Engineer: The target is the CRISPR-associated endoribonuclease Cas2 from Desulfurobacteriaceae: MFYVITYDISDDKIRNKLMKLLKNYGRRVQFSCFEVDLTEKELETLKEKIESLIDSSTDKVYIFPVSNYVINDIVKLGIKEKQNESYIL

The starting design is a 91-residue minibinder: PAAEVARVEAVLREVGVSEPFVRFFRAWAEFLVDMARRRGIPPERLEALLREYIEEVRRAGREGRDERSLTEILIRMQGRLQYGPDAEVSQ

How does it sit?

Analyst: Every structure and outcome here comes from computation, not measurement. The binder's helix 2 lays F21, F24, W28 and F31 across the target's strands and its loop residue Y69, while D34 pairs with target K60, and R38 and R39 with target D8. Helix 4 adds packing and hydrogen bonds.

Engineer: Binder R23 rests against target I71. Does R23F weaken or strengthen the predicted association?

Analyst: Weakens it. No reliable pose emerges. A rigid ring may fit there less easily than arginine's flexible chain.

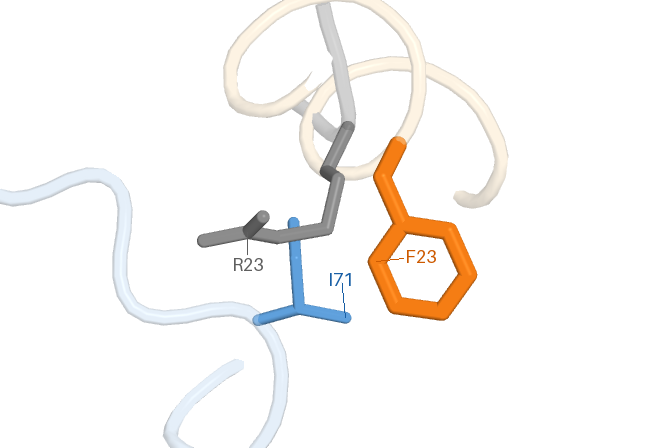
R23F beside target I71, with the old side chain gray, the new one orange and target residues blue. Dashes in these pictures mark polar contacts in a single prediction; the description keeps to bonds found in a majority of the models.

Engineer: Binder R68 only grazes target Y69. With R68A, is the modelled complex more or less stable?

Analyst: Less stable. The placement becomes uncertain, which so light a contact doesn't explain.

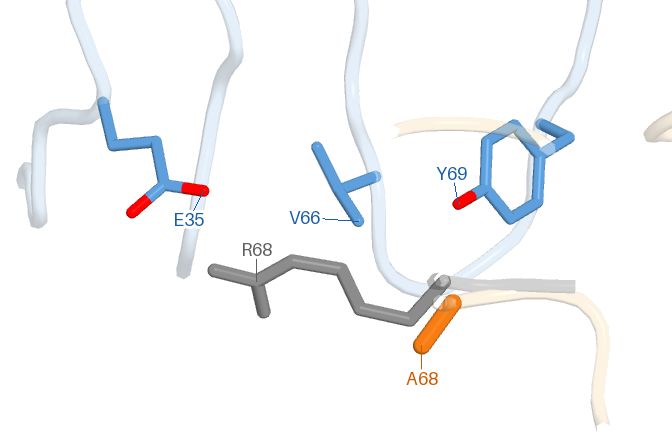
R68A, overlaid on the earlier pose, with target E35, V66 and Y69.

Engineer: Binder F24 packs against target F64 and Y69. Would F24I be a step backward?

Analyst: No, the prediction stands still, so the parent sequence stays. I24 keeps only F64, but binder I75 gains target V4 and binder Y83 gains target S32, perhaps compensating.

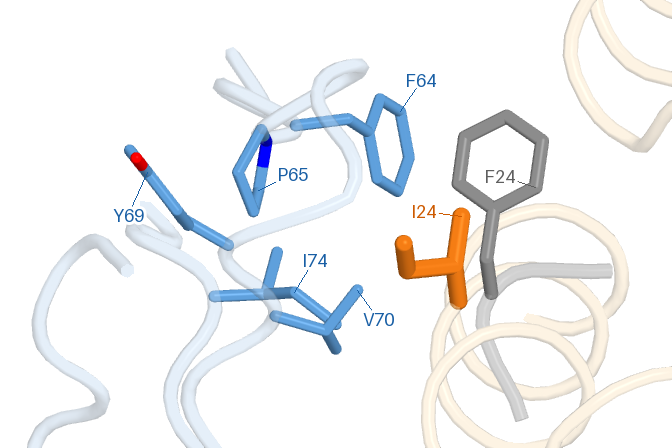
F24I with target F64, P65 and Y69.

Engineer: Binder T71 hydrogen-bonds to target Y69. Does T71S weaken or strengthen the association?

Analyst: Neither, as predicted, and it isn't kept. Serine just brushes Y69, suggesting the hydrogen bond contributes little.

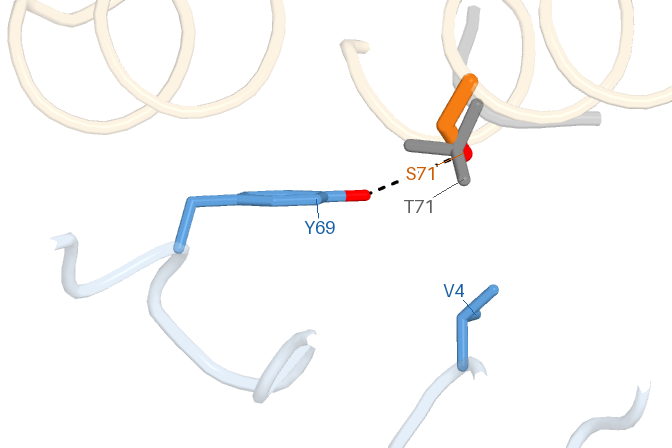
T71S with target V4 and Y69.

Engineer: Binder D34 packs and forms a salt bridge with target K60. Is the complex more or less stable with D34S?

Analyst: More stable in the model, making this the parent sequence. Serine still touches K60, so the charge pair seems dispensable. Binder I75 and Y83 gain the same contacts as in the neutral F24I mutant, leaving the improvement unexplained.

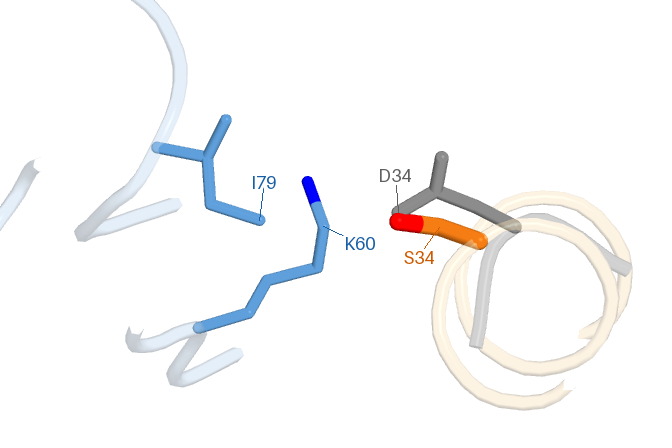
D34S with target K60 and I79.

Engineer: Binder R76 skims target Q30, while binder Y83 packs against target F31 and S32 and hydrogen-bonds to the latter. Would R76M+Y83H be a step backward?

Analyst: Yes, predicted binding worsens greatly, with no dependable pose. Histidine may fall short of tyrosine's reach, but either swap could be responsible.

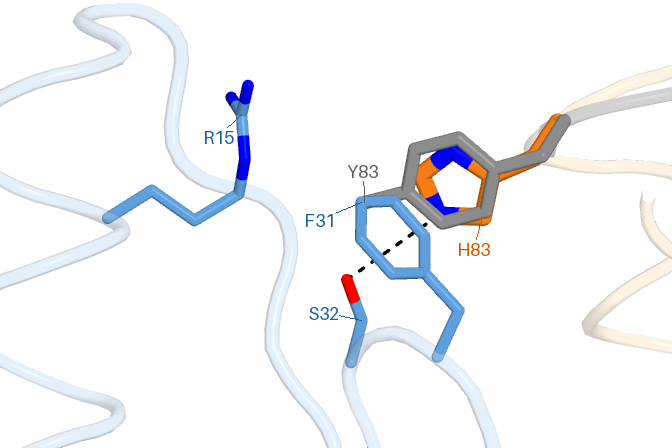
Y83H with target R15, F31 and S32.

Engineer: Binder W28 lies on target V4 and F64, and binder G79 barely meets target Q30. Does W28F+G79A weaken or strengthen the association?

Analyst: The prediction is weaker. F28 trades V4 for target T6, A79 packs against Q30, and binder Q78 shifts its hydrogen bond from T6 to the backbone of target F31. Either size change might disturb the fit.

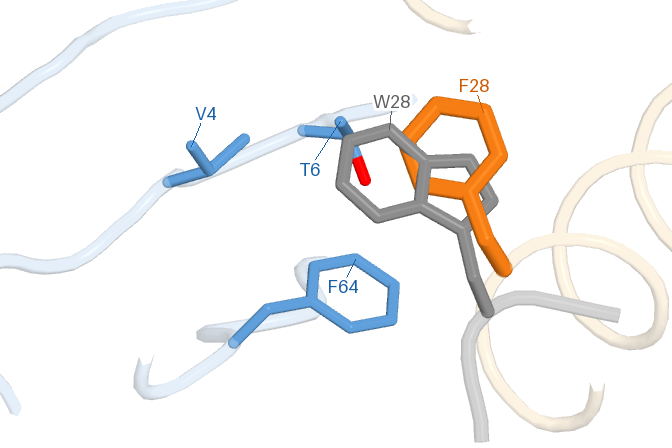
W28F with target V4, T6 and F64.

Engineer: Binder F31 covers target T6, Y7, K60 and Y62. More or less stable with F31L?

Analyst: Far less stable by prediction, and the pose is uncertain. Leucine probably cannot span this strand surface as a flat ring does.

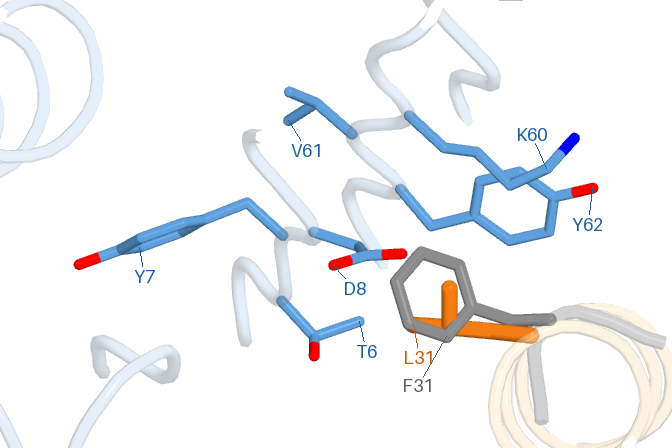
F31L, overlaid on the earlier pose, with target T6, Y7, K60 and Y62.

Engineer: Binder R68 now brushes target V66 and Y69. Would R68L be a step backward?

Analyst: Yes, a large predicted one, without a trustworthy pose. Alanine and leucine both remove the charge, so perhaps that matters, though these contacts don't show why.

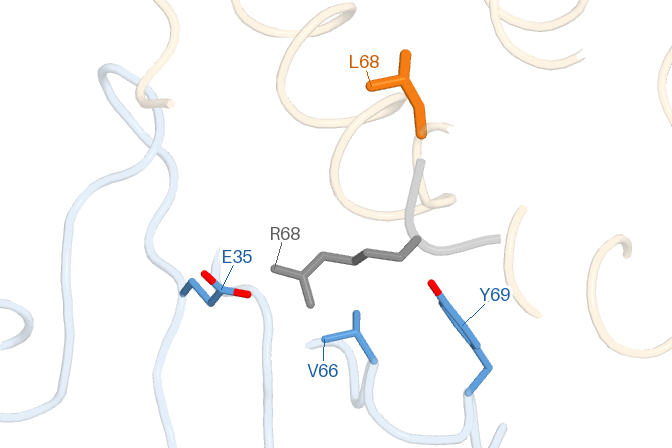
R68L, overlaid on the earlier pose, with target E35, V66 and Y69.

Engineer: In the binder's tail, A87 grazes target F31 and Q91 has no lasting contact. Does A87V+Q91L weaken or strengthen the association?

Analyst: Neither in the model, so both are dropped. The new side chains find no steady partner, which probably leaves their hydrophobic surface unused.

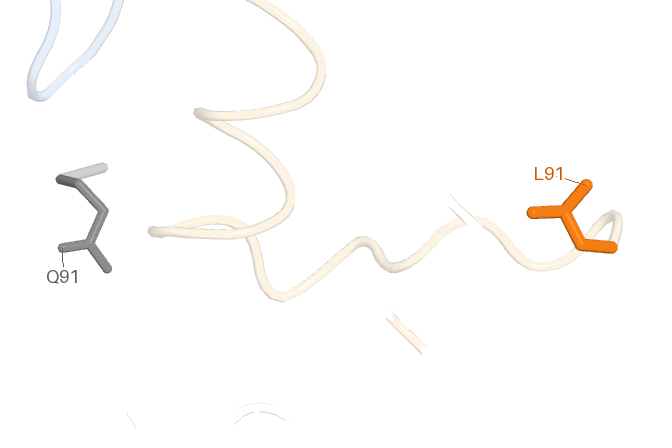
Q91L, with the old binder overlaid on the new pose and no target residue close enough to draw.

Engineer: Binder F21 packs against target Y69. Binder E30 hydrogen-bonds to target Y62 and pairs with target K76. More or less stable with F21L+E30N?

Analyst: Much less stable, the model predicts, with no clear placement. Losing the ring, the charge or both could account for it.

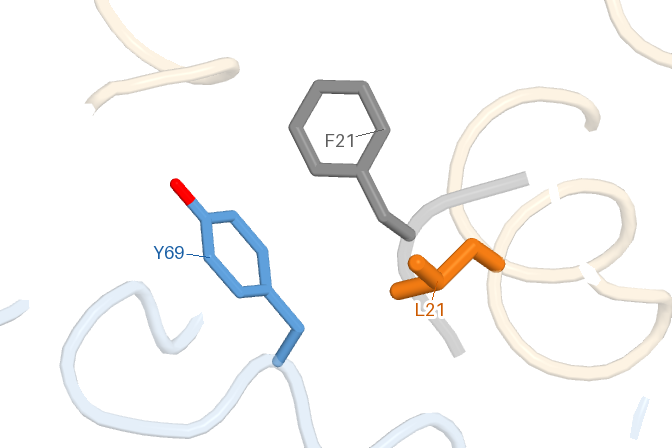
F21L, overlaid on the earlier pose, with target Y69.

Engineer: Binder A27 hardly reaches target Y62, F64 and I74. Would A27V be a step backward?

Analyst: No, a predicted step forward, and it joins the parent sequence. Valine packs against all three plus target I71, apparently filling a hydrophobic gap. Binder F24 also gains target P65.

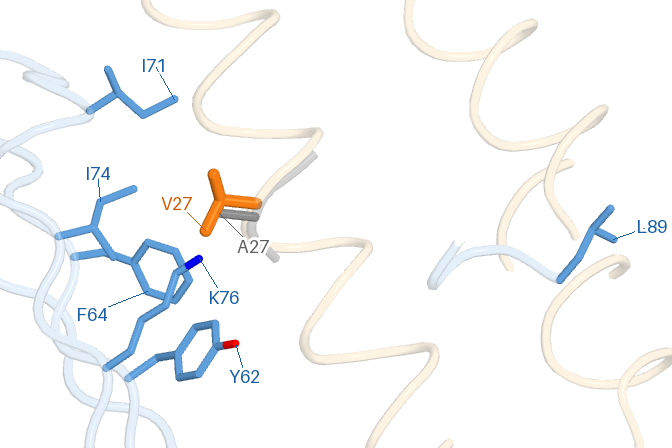
A27V with target Y62, F64, I71 and I74.

Engineer: Binder R23 now skims target I71, while binder S34 touches target K60 and hydrogen-bonds to target E81. Does R23A+S34D weaken or strengthen the association?

Analyst: It sharply weakens the predicted association, leaving no reliable pose. Aspartate might be repelled by E81, which would also fit the earlier preference for serine, but R23A may contribute.

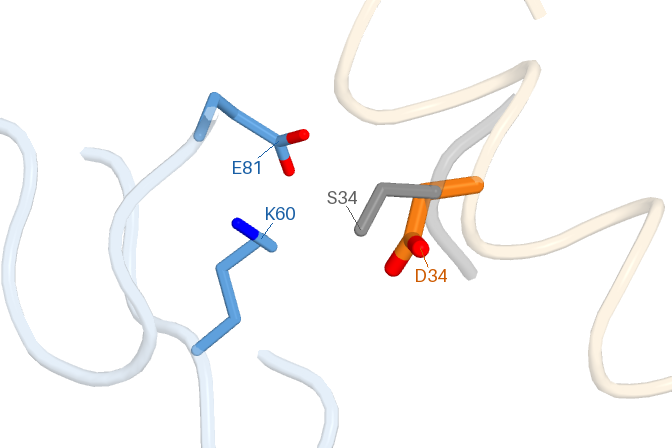
S34D, overlaid on the earlier pose, with target K60 and E81.

Engineer: Binder P20 grazes target Y69, and binder V89 packs against target V29 and Q30. More or less stable with P20D+V89L?

Analyst: More stable as computed, and both carry forward. D20 still only grazes Y69, whereas L89 extends to target R28 and F31. At Y69, binder R68 gains a backbone hydrogen bond and binder T71 loses its bond. Leucine's reach is a plausible cause, though neither swap is isolated.

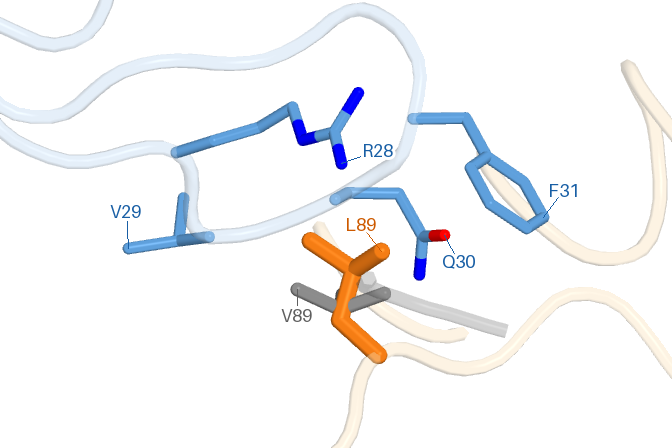
V89L with target R28, V29, Q30 and F31.

Engineer: Binder F24 now contacts target F64, P65, V66 and Y69. Would F24L be a step backward?

Analyst: Yes, expected binding worsens greatly. Leucine keeps only F64, and binder R68 loses its backbone bond. Isoleucine was tolerated earlier, when the ring touched less, so the ring may matter more in this parent sequence.

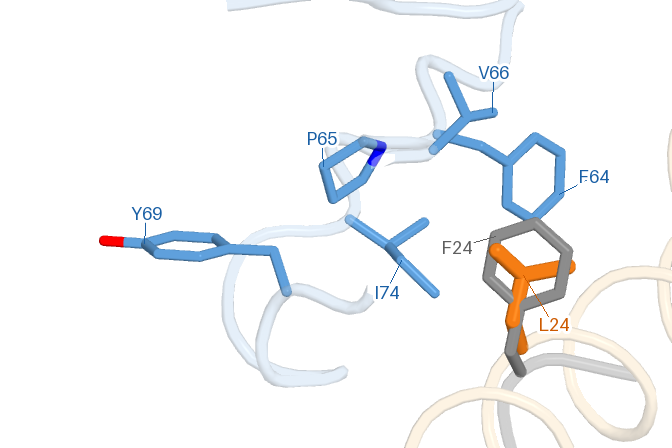
F24L with target F64, P65, V66 and Y69.

Engineer: Binder V27 sits against target Y62, F64 and I74, and binder Q78 hydrogen-bonds to target T6. Does V27S+Q78E weaken or strengthen the association?

Analyst: Weakens it greatly in the prediction. S27 keeps only F64, E78 retains the T6 bond, and binder R68 and Q82 lose hydrogen bonds involving backbone. Serine probably underfills the hydrophobic patch, though the added charge could also hurt.

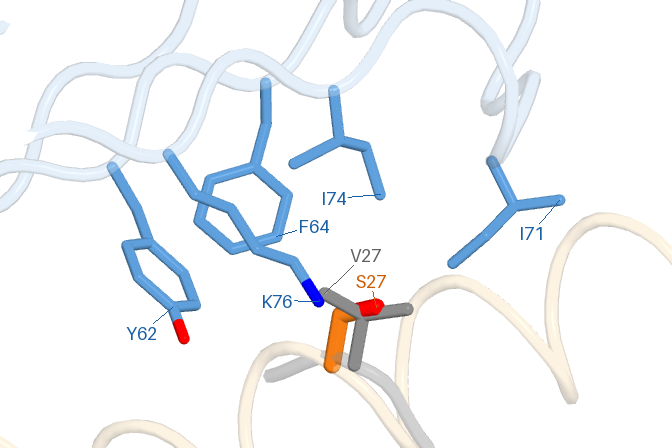
V27S with target Y62, F64 and I74.

Engineer: Binder E30 still engages target Y62 and K76. More or less stable with E30R?

Analyst: Far less stable in the model, with no convincing pose. Arginine would put a positive charge by K76. Both mutants lacking this glutamate fare badly, suggesting the salt bridge matters.

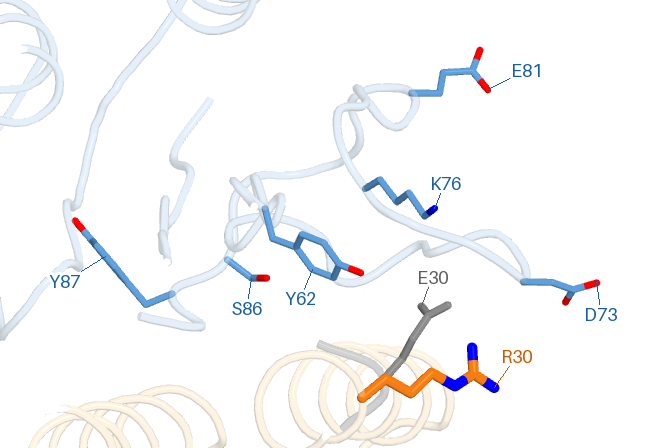
E30R with target Y62, K76 and E81.

Engineer: Binder P1 has no steady contact, and binder I75 packs against target V4, V29 and C33. Would P1R+I75L be a step backward?

Analyst: Yes, predicted binding falls a long way, despite new hydrogen bonds elsewhere. R1 barely reaches target I88, and binder L75 and L89 both lose V29. Isoleucine's branching may fit better, but the swaps can't be separated.

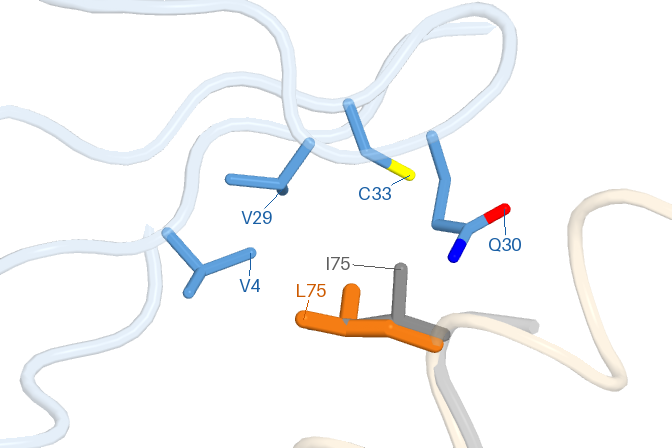
I75L with target V4, V29, Q30 and C33.

Engineer: Binder R26 has no lasting contact, and binder T71 brushes target V66 and Y69. Does R26A+T71V weaken or strengthen the association?

Analyst: Strengthens it in the prediction, and both are kept. A26 stays clear of the target, V71 packs against V66, and binder D20 settles against Y69. A methyl replacing a hydroxyl plausibly suits this nonpolar neighbor, though R26A may share the credit.

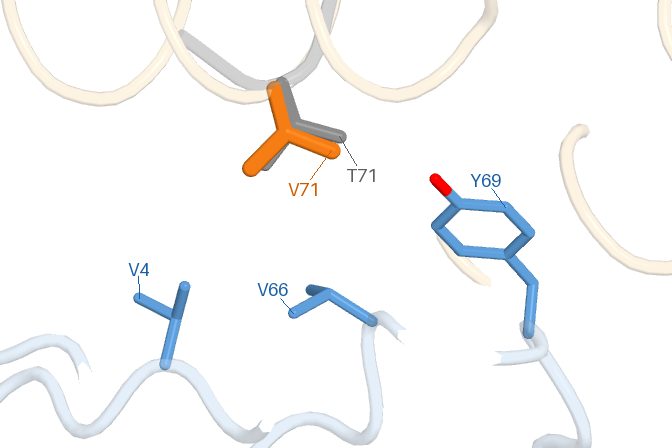
T71V with target V4, V66 and Y69.

Engineer: Which design comes out best overall?

Analyst: The one carrying P20D+R26A+A27V+D34S+T71V+V89L, predicted to bind far better than the start, with a confidently modelled interface: PAAEVARVEAVLREVGVSEDFVRFFAVWAEFLVSMARRRGIPPERLEALLREYIEEVRRAGREGRDERSLVEILIRMQGRLQYGPDAELSQ

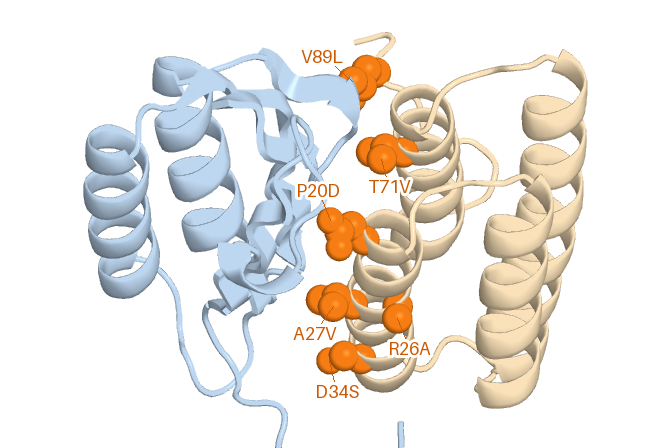
The final complex, with the target pale blue, the binder pale orange and the changed side chains as orange spheres.

Engineer: What does this target want from a binder?

Analyst: The predictions favor an aromatic face on helix 2, with F31 over the target's strands and F24 against target F64 and the following loop, probably supported by binder F21 and W28. They favor valine at binder 27 to fill the patch by target Y62, F64 and I74, glutamate at 30 facing target K76, and neutral serine at 34 near target K60 and E81. Binder R23 and R68 are worth keeping, and the latter pairs with target E35 in the final model. Binder R38 and R39 pair with target D8, but are never varied.

Evidence from paired swaps more tentatively favors V71, I75, Y83 and L89 in the binder. The predictions argue against leucine at binder 24 or 31, a positive charge at 30 and a nonpolar residue at 68, and show no benefit from hydrophobic bulk that doesn't reach the target.